Interviewer: What surface does the binder cover?

Designer: A mostly helical face of a Fis family transcriptional regulator from an unclassified Caballeronia, with hydrophobic patches bordered by arginines. Every structure and outcome here is a computed prediction, untested by experiment.

Interviewer: The target sequence is: MAVSKKQSSSGRKPIRNRQNKRLYLPLSNEHASQLNRQARIAFESIRTGRGDRAALLQMSSIVLLCEFPTEDGHGLLPLSLLQEARRRMARVMAAGSADETCEYARRLIDQLNEIVNEYDRQMRETRLHTIVAAFDKVDCMLVARKRSLARTRRLTIRLSDGL

The starting minibinder, with 93 residues, is: MSLYEELKELIEEFKSLVEEAKEVAEDSEEDEDEVDLKLFVFLAQMGINESQLEKLKRILESNGDGDEETEELLEKMKELKEEFKEIFRKYFS

The two are predicted to dock like this:
């Protein structure tokens, strides 16, 4: 007598697994491409000597967003390369003038090129939960980020309106 | 929010960043890699605030709204920016 039993088809938990499963997949190609386009625009601005403060800020975020997953074992670049690039960028930003931002050392530019390529790879290949954790860590370190974005929007609108 | 209130808010953020950077740069008990990372993040945040200051200056110039109180706040901002940069020049040089 075959006890039929079959209930194991109780696919039990597919709904619960479906929500968790998304966190184990990378970003969609569309989202990854959007992030990488922004990163490469910022890098090209810096590489060609046209980088302004906004490009440096974008690149700072990209370096951090590579560093944190690398600390967690998801990076292909040495952690020391990321930390050295961060320190070189800190010197450039601390000098503070637009003229000094146009004097990037060739070595920093080479490091940023490697970092942008690694950023591209991490955004396309690393599981979403790791990427979200890195974004959250950067957000926690930039405590006023939400307020800063709102102010930037308000001021940009006023400039557009002539007021 | 008025332009004057935007400038006052920026000044308070600059002051907060200067004080936090001083405390972190002078903390001999904290791990050096953590100090480096925190100071790097403060530099990035100050850069965001400086970009906002530049937009605000352009709006004030366009409107012709340069009264004496506004000019005093702009000078205070210059002083805070230099104080902030000096902390980092010493630390990263």

What happens with K55→S and K85→E in the binder?

Designer: The mutant ranks lower, with no reliable pose. K55, in helix 2, lies against target L155 and L159, while K85, in helix 3, only grazes the target. Serine may be too short to cover those leucines, but the two effects can't be separated.

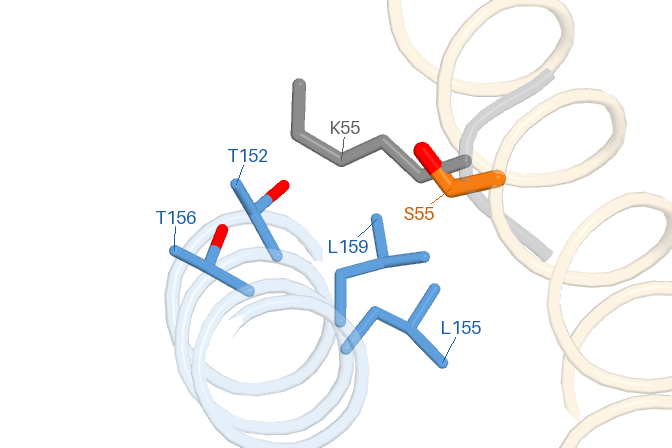
K55→S near target L155 and L159, with the old side chain gray, the new one orange and target residues blue. Dashes in these pictures mark polar contacts in a single prediction; only those that persist from model to model count as bonds in the text.

Interviewer: And N49→Q?

Designer: Predicted affinity is essentially unchanged. This helix 2 asparagine brushes target S148 and R151, and the longer glutamine finds no lasting partner.

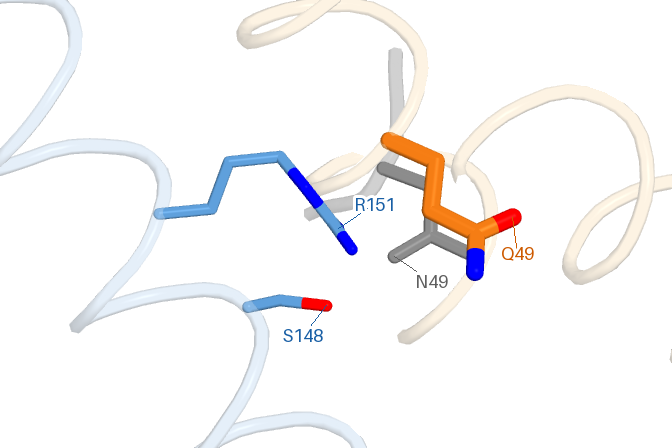
N49→Q with target S148 and R151.

Interviewer: What about E6→D with F40→L?

Designer: That ranks far lower, and its placement is uncertain. E6, in helix 1, forms salt bridges with target R151 and R154. F40, in helix 2, nestles among target S60, L64, R86, A90 and M93. Both side chains shrink, so lost reach or lost packing could be responsible.

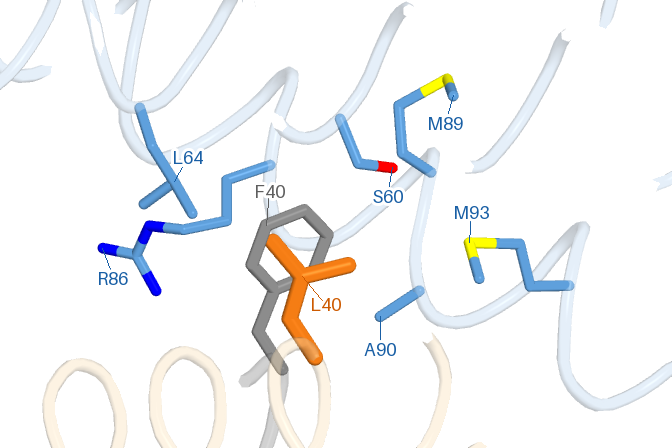
F40→L with target S60, L64, R86, A90 and M93.

Interviewer: I48→V?

Designer: It ties with the incumbent, still the starting design. Either side chain touches target L57 from helix 2, so the extra carbon seems dispensable.

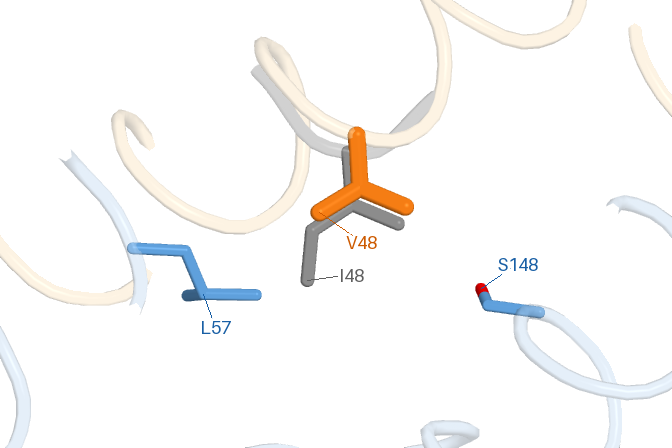
I48→V with target L57 and S148.

Interviewer: How does E54→D fare?

Designer: Predicted affinity is higher, and it becomes the incumbent. The glutamate in helix 2 has no stable partner, whereas aspartate forms a salt bridge with target R53. The shorter chain may position the same charge better. Binder D33 also gains a bridge to target R87.

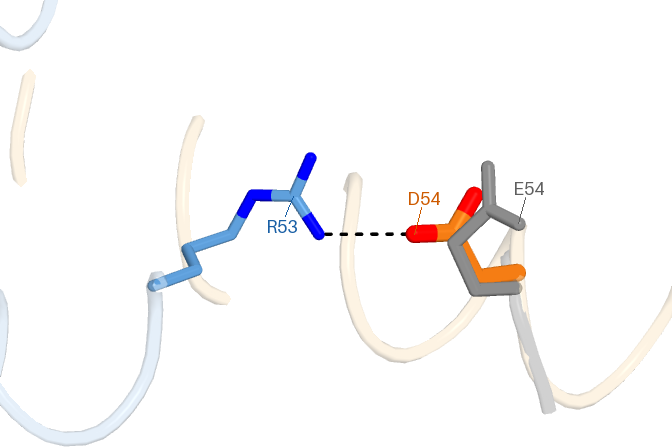
E54→D with target R53.

Interviewer: And V41→T plus L43→I?

Designer: Together they rank lower. In helix 2, V41 meets target M141 and L142, but threonine keeps only M141. Isoleucine retains leucine's contacts with target A90, M93 and A94. A hydroxyl may suit the greasy patch poorly, though neither substitution is isolated.

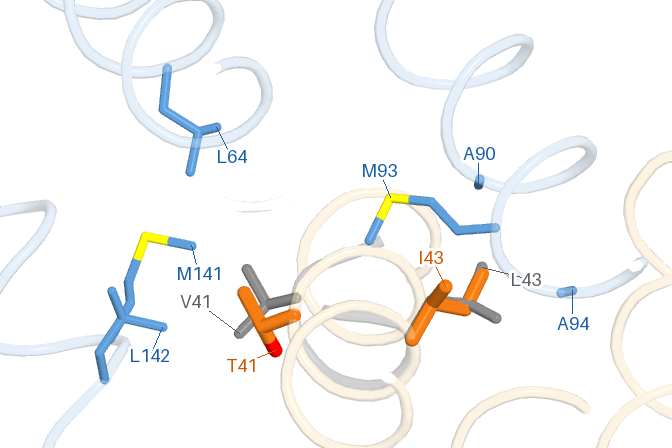
V41→T and L43→I with target A90, M93, A94, M141 and L142.

Interviewer: What do E6→W and F40→E give?

Designer: Much lower predicted affinity, and no dependable pose. Tryptophan cannot replace E6's salt bridges, and glutamate brings charge to F40's largely nonpolar site. Either could be costly.

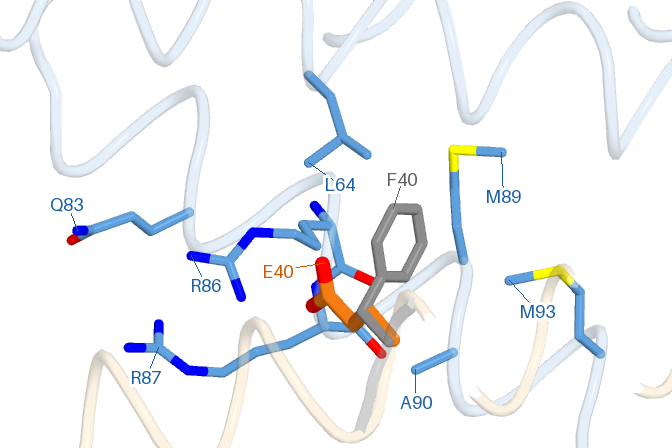
F40→E laid onto the earlier design's pose, with target L64, R86, A90 and M93.

Interviewer: R89→Q?

Designer: The rank holds about level. This helix 3 arginine has no persistent target contact. Glutamine hydrogen-bonds to the backbone of target A94, but isn't kept.

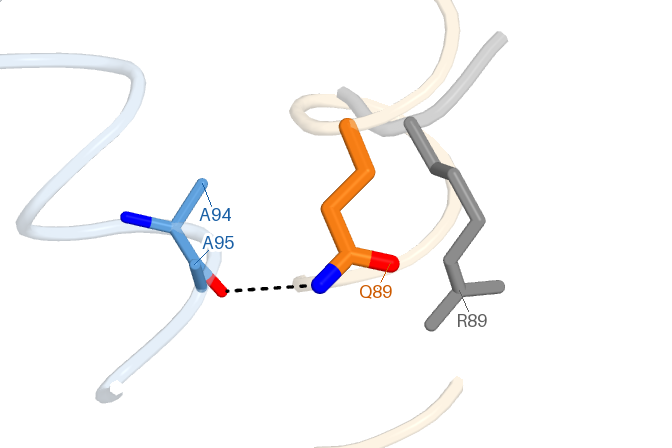
R89→Q with target A94 and A95.

Interviewer: What about E13→D?

Designer: It ranks far higher and joins D54 in the new incumbent. From helix 1, glutamate pairs with target R151, while aspartate pairs with both R147 and R151. Binder E9 also settles against target R147. The shorter acid apparently fits where the arginines can share it.

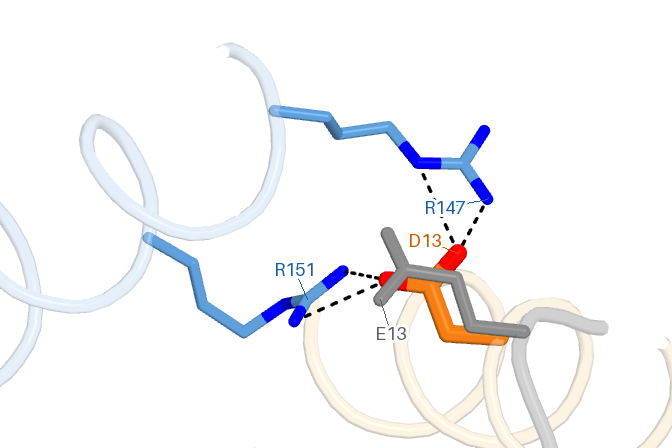
E13→D with target R147 and R151.

Interviewer: And E50→L?

Designer: Predicted affinity is far lower, with the binder's position unresolved. E50, in helix 2, lies along target R53 and forms a salt bridge with it. Leucine cannot pair with that charge, which probably explains the drop.

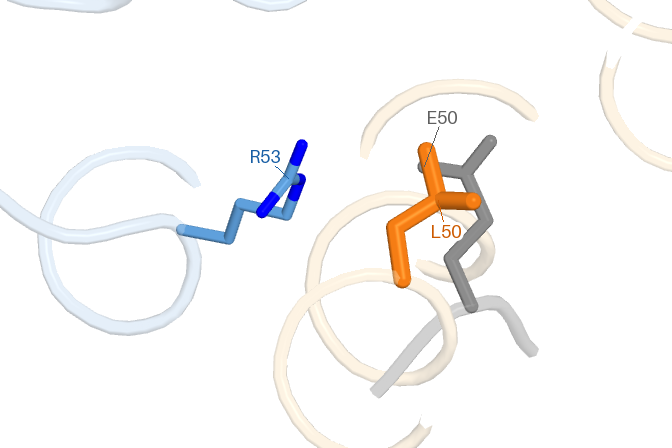
E50→L with target R53.

Interviewer: How about V41→F?

Designer: This mutant ranks lower. The ring keeps target M141 and reaches L64 but loses L142, and binder F40 loses target M93. Its bulk may disturb the neighboring packing. Like threonine, it gives up valine's contact with L142.

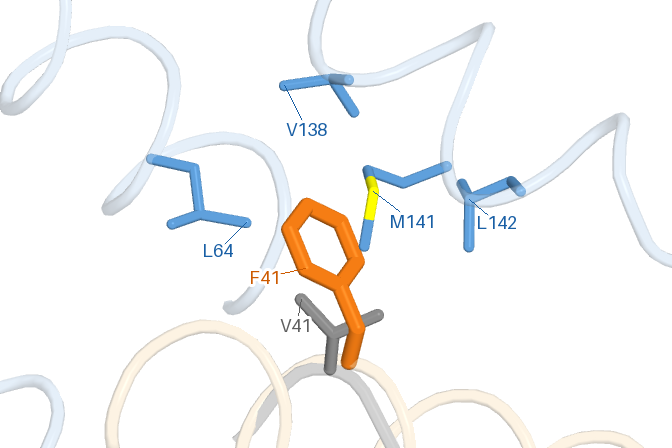
V41→F with target L64, M141 and L142.

Interviewer: I59→L?

Designer: Predicted affinity stays much the same. Both isomers rest on target L155, R158 and L159 from helix 2, so branching seems to matter little.

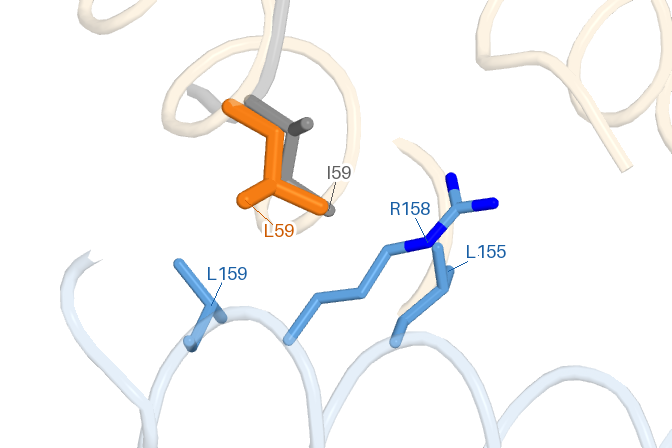
I59→L with target L155, R158 and L159.

Interviewer: What if S16→E accompanies E50→L?

Designer: The pair ranks far lower, without a trustworthy pose. S16, in helix 1, has no regular target partner. Removing E50's bridge to target R53 is already very costly alone, so this says little about S16→E.

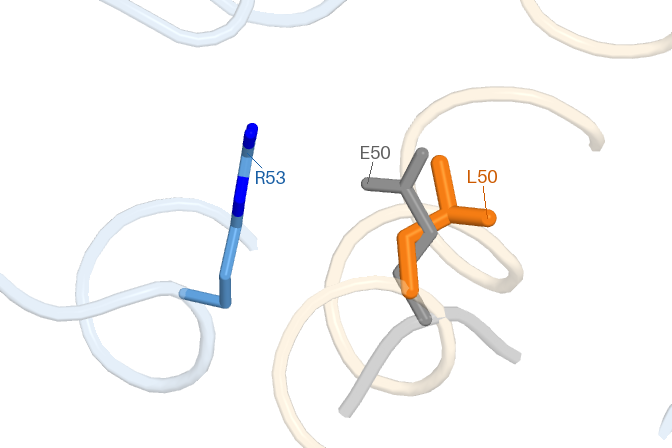
E50→L with target R53.

Interviewer: And A44→V with R89→Q?

Designer: Predicted affinity is higher, and both are carried forward. In helix 2, A44 skims target L57 and M93, and valine adds light touches on S60 and L142. Q89 just grazes target A94. Meanwhile, binder I48 loses target L57 and binder F88 loses target A94. Since R89→Q alone is neutral in an earlier incumbent, valine filling space is a plausible cause, though it is never tried alone.

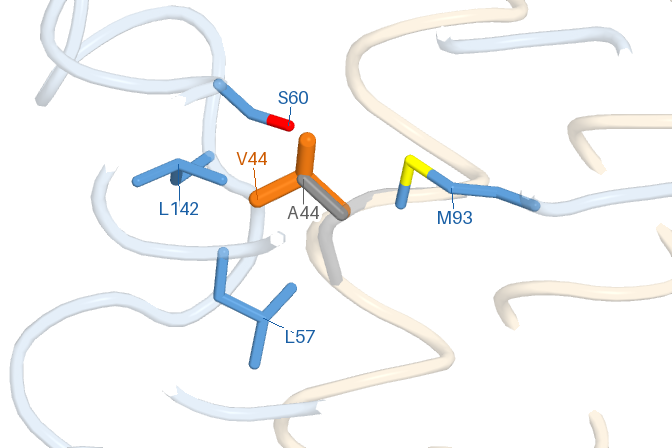
A44→V with target L57, S60, M93 and L142.

Interviewer: L43→Y?

Designer: It ranks below the incumbent. Leucine covers target A90, M93 and A94, while tyrosine keeps only M93. Contacts elsewhere are reshuffled, with gains and losses, suggesting that the larger ring fits this patch awkwardly.

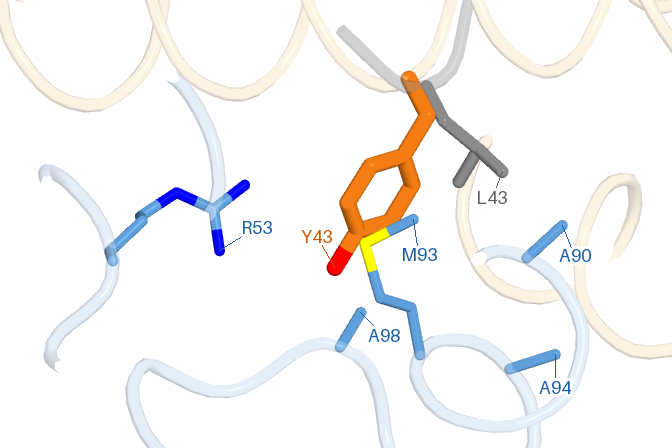
L43→Y with target A90, M93 and A94.

Interviewer: What does S16→E do alone?

Designer: Predicted affinity barely moves, so the incumbent stays. Unlike serine, glutamate reaches target V143 and forms a salt bridge with R147. The contacts don't explain why that brings no gain.

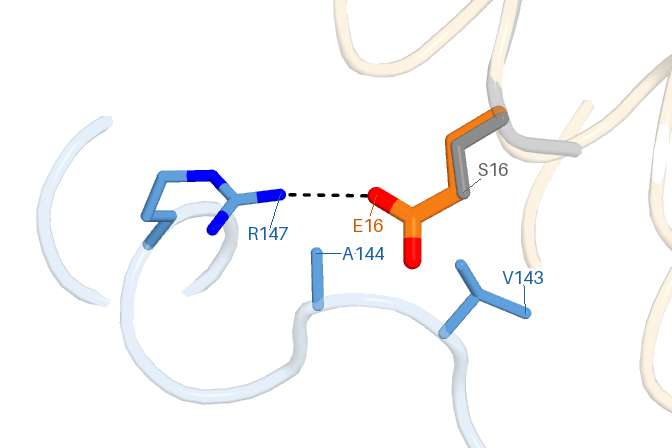
S16→E with target V143 and R147.

Interviewer: Which design comes out best overall?

Designer: The one carrying E13→D, A44→V, E54→D and R89→Q. It ranks far higher than the start, with a confidently predicted interface. Its sequence is: MSLYEELKELIEDFKSLVEEAKEVAEDSEEDEDEVDLKLFVFLVQMGINESQLDKLKRILESNGDGDEETEELLEKMKELKEEFKEIFQKYFS

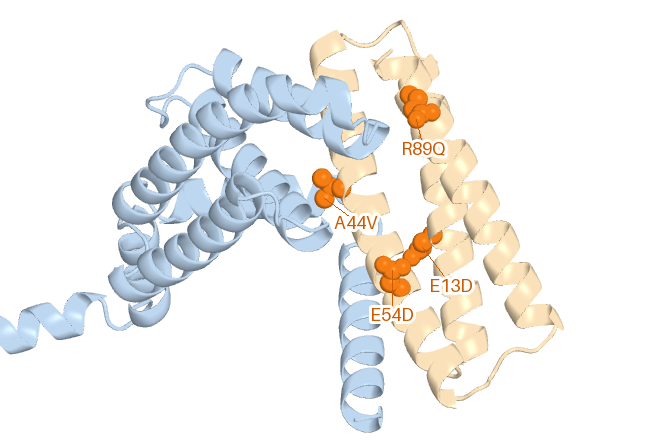
The final complex, with the target pale blue, the binder pale orange and side chains that differ from the start as orange spheres.

Interviewer: So what does this target want from a binder?

Designer: The predictions favor well-placed acids around a closely fitted hydrophobic center. Binder D13 engages target R147 and R151, with E6 and E9 pairing with arginines on the same stretch. Binder E50 and D54 share target R53. Aspartate beats glutamate at 13 and 54, but an extra bridge from 16 adds nothing evident.

In the center, binder L37, F40, V41 and L43 cover the surface around target L64, A90 and M141, and valine at 44 appears to suit it. Binder Q52 supplies hydrogen bonds to target S148, R151 and T152, while K55 and I59 cover target L155 and L159. Binder positions 48 and 59 tolerate a similar aliphatic side chain.

The predictions argue against replacing the acid at 50 with leucine or putting aromatic rings at 41 or 43. Changes at 6, 40 and 55, and threonine at 41, also call for caution, though that evidence comes only from paired substitutions.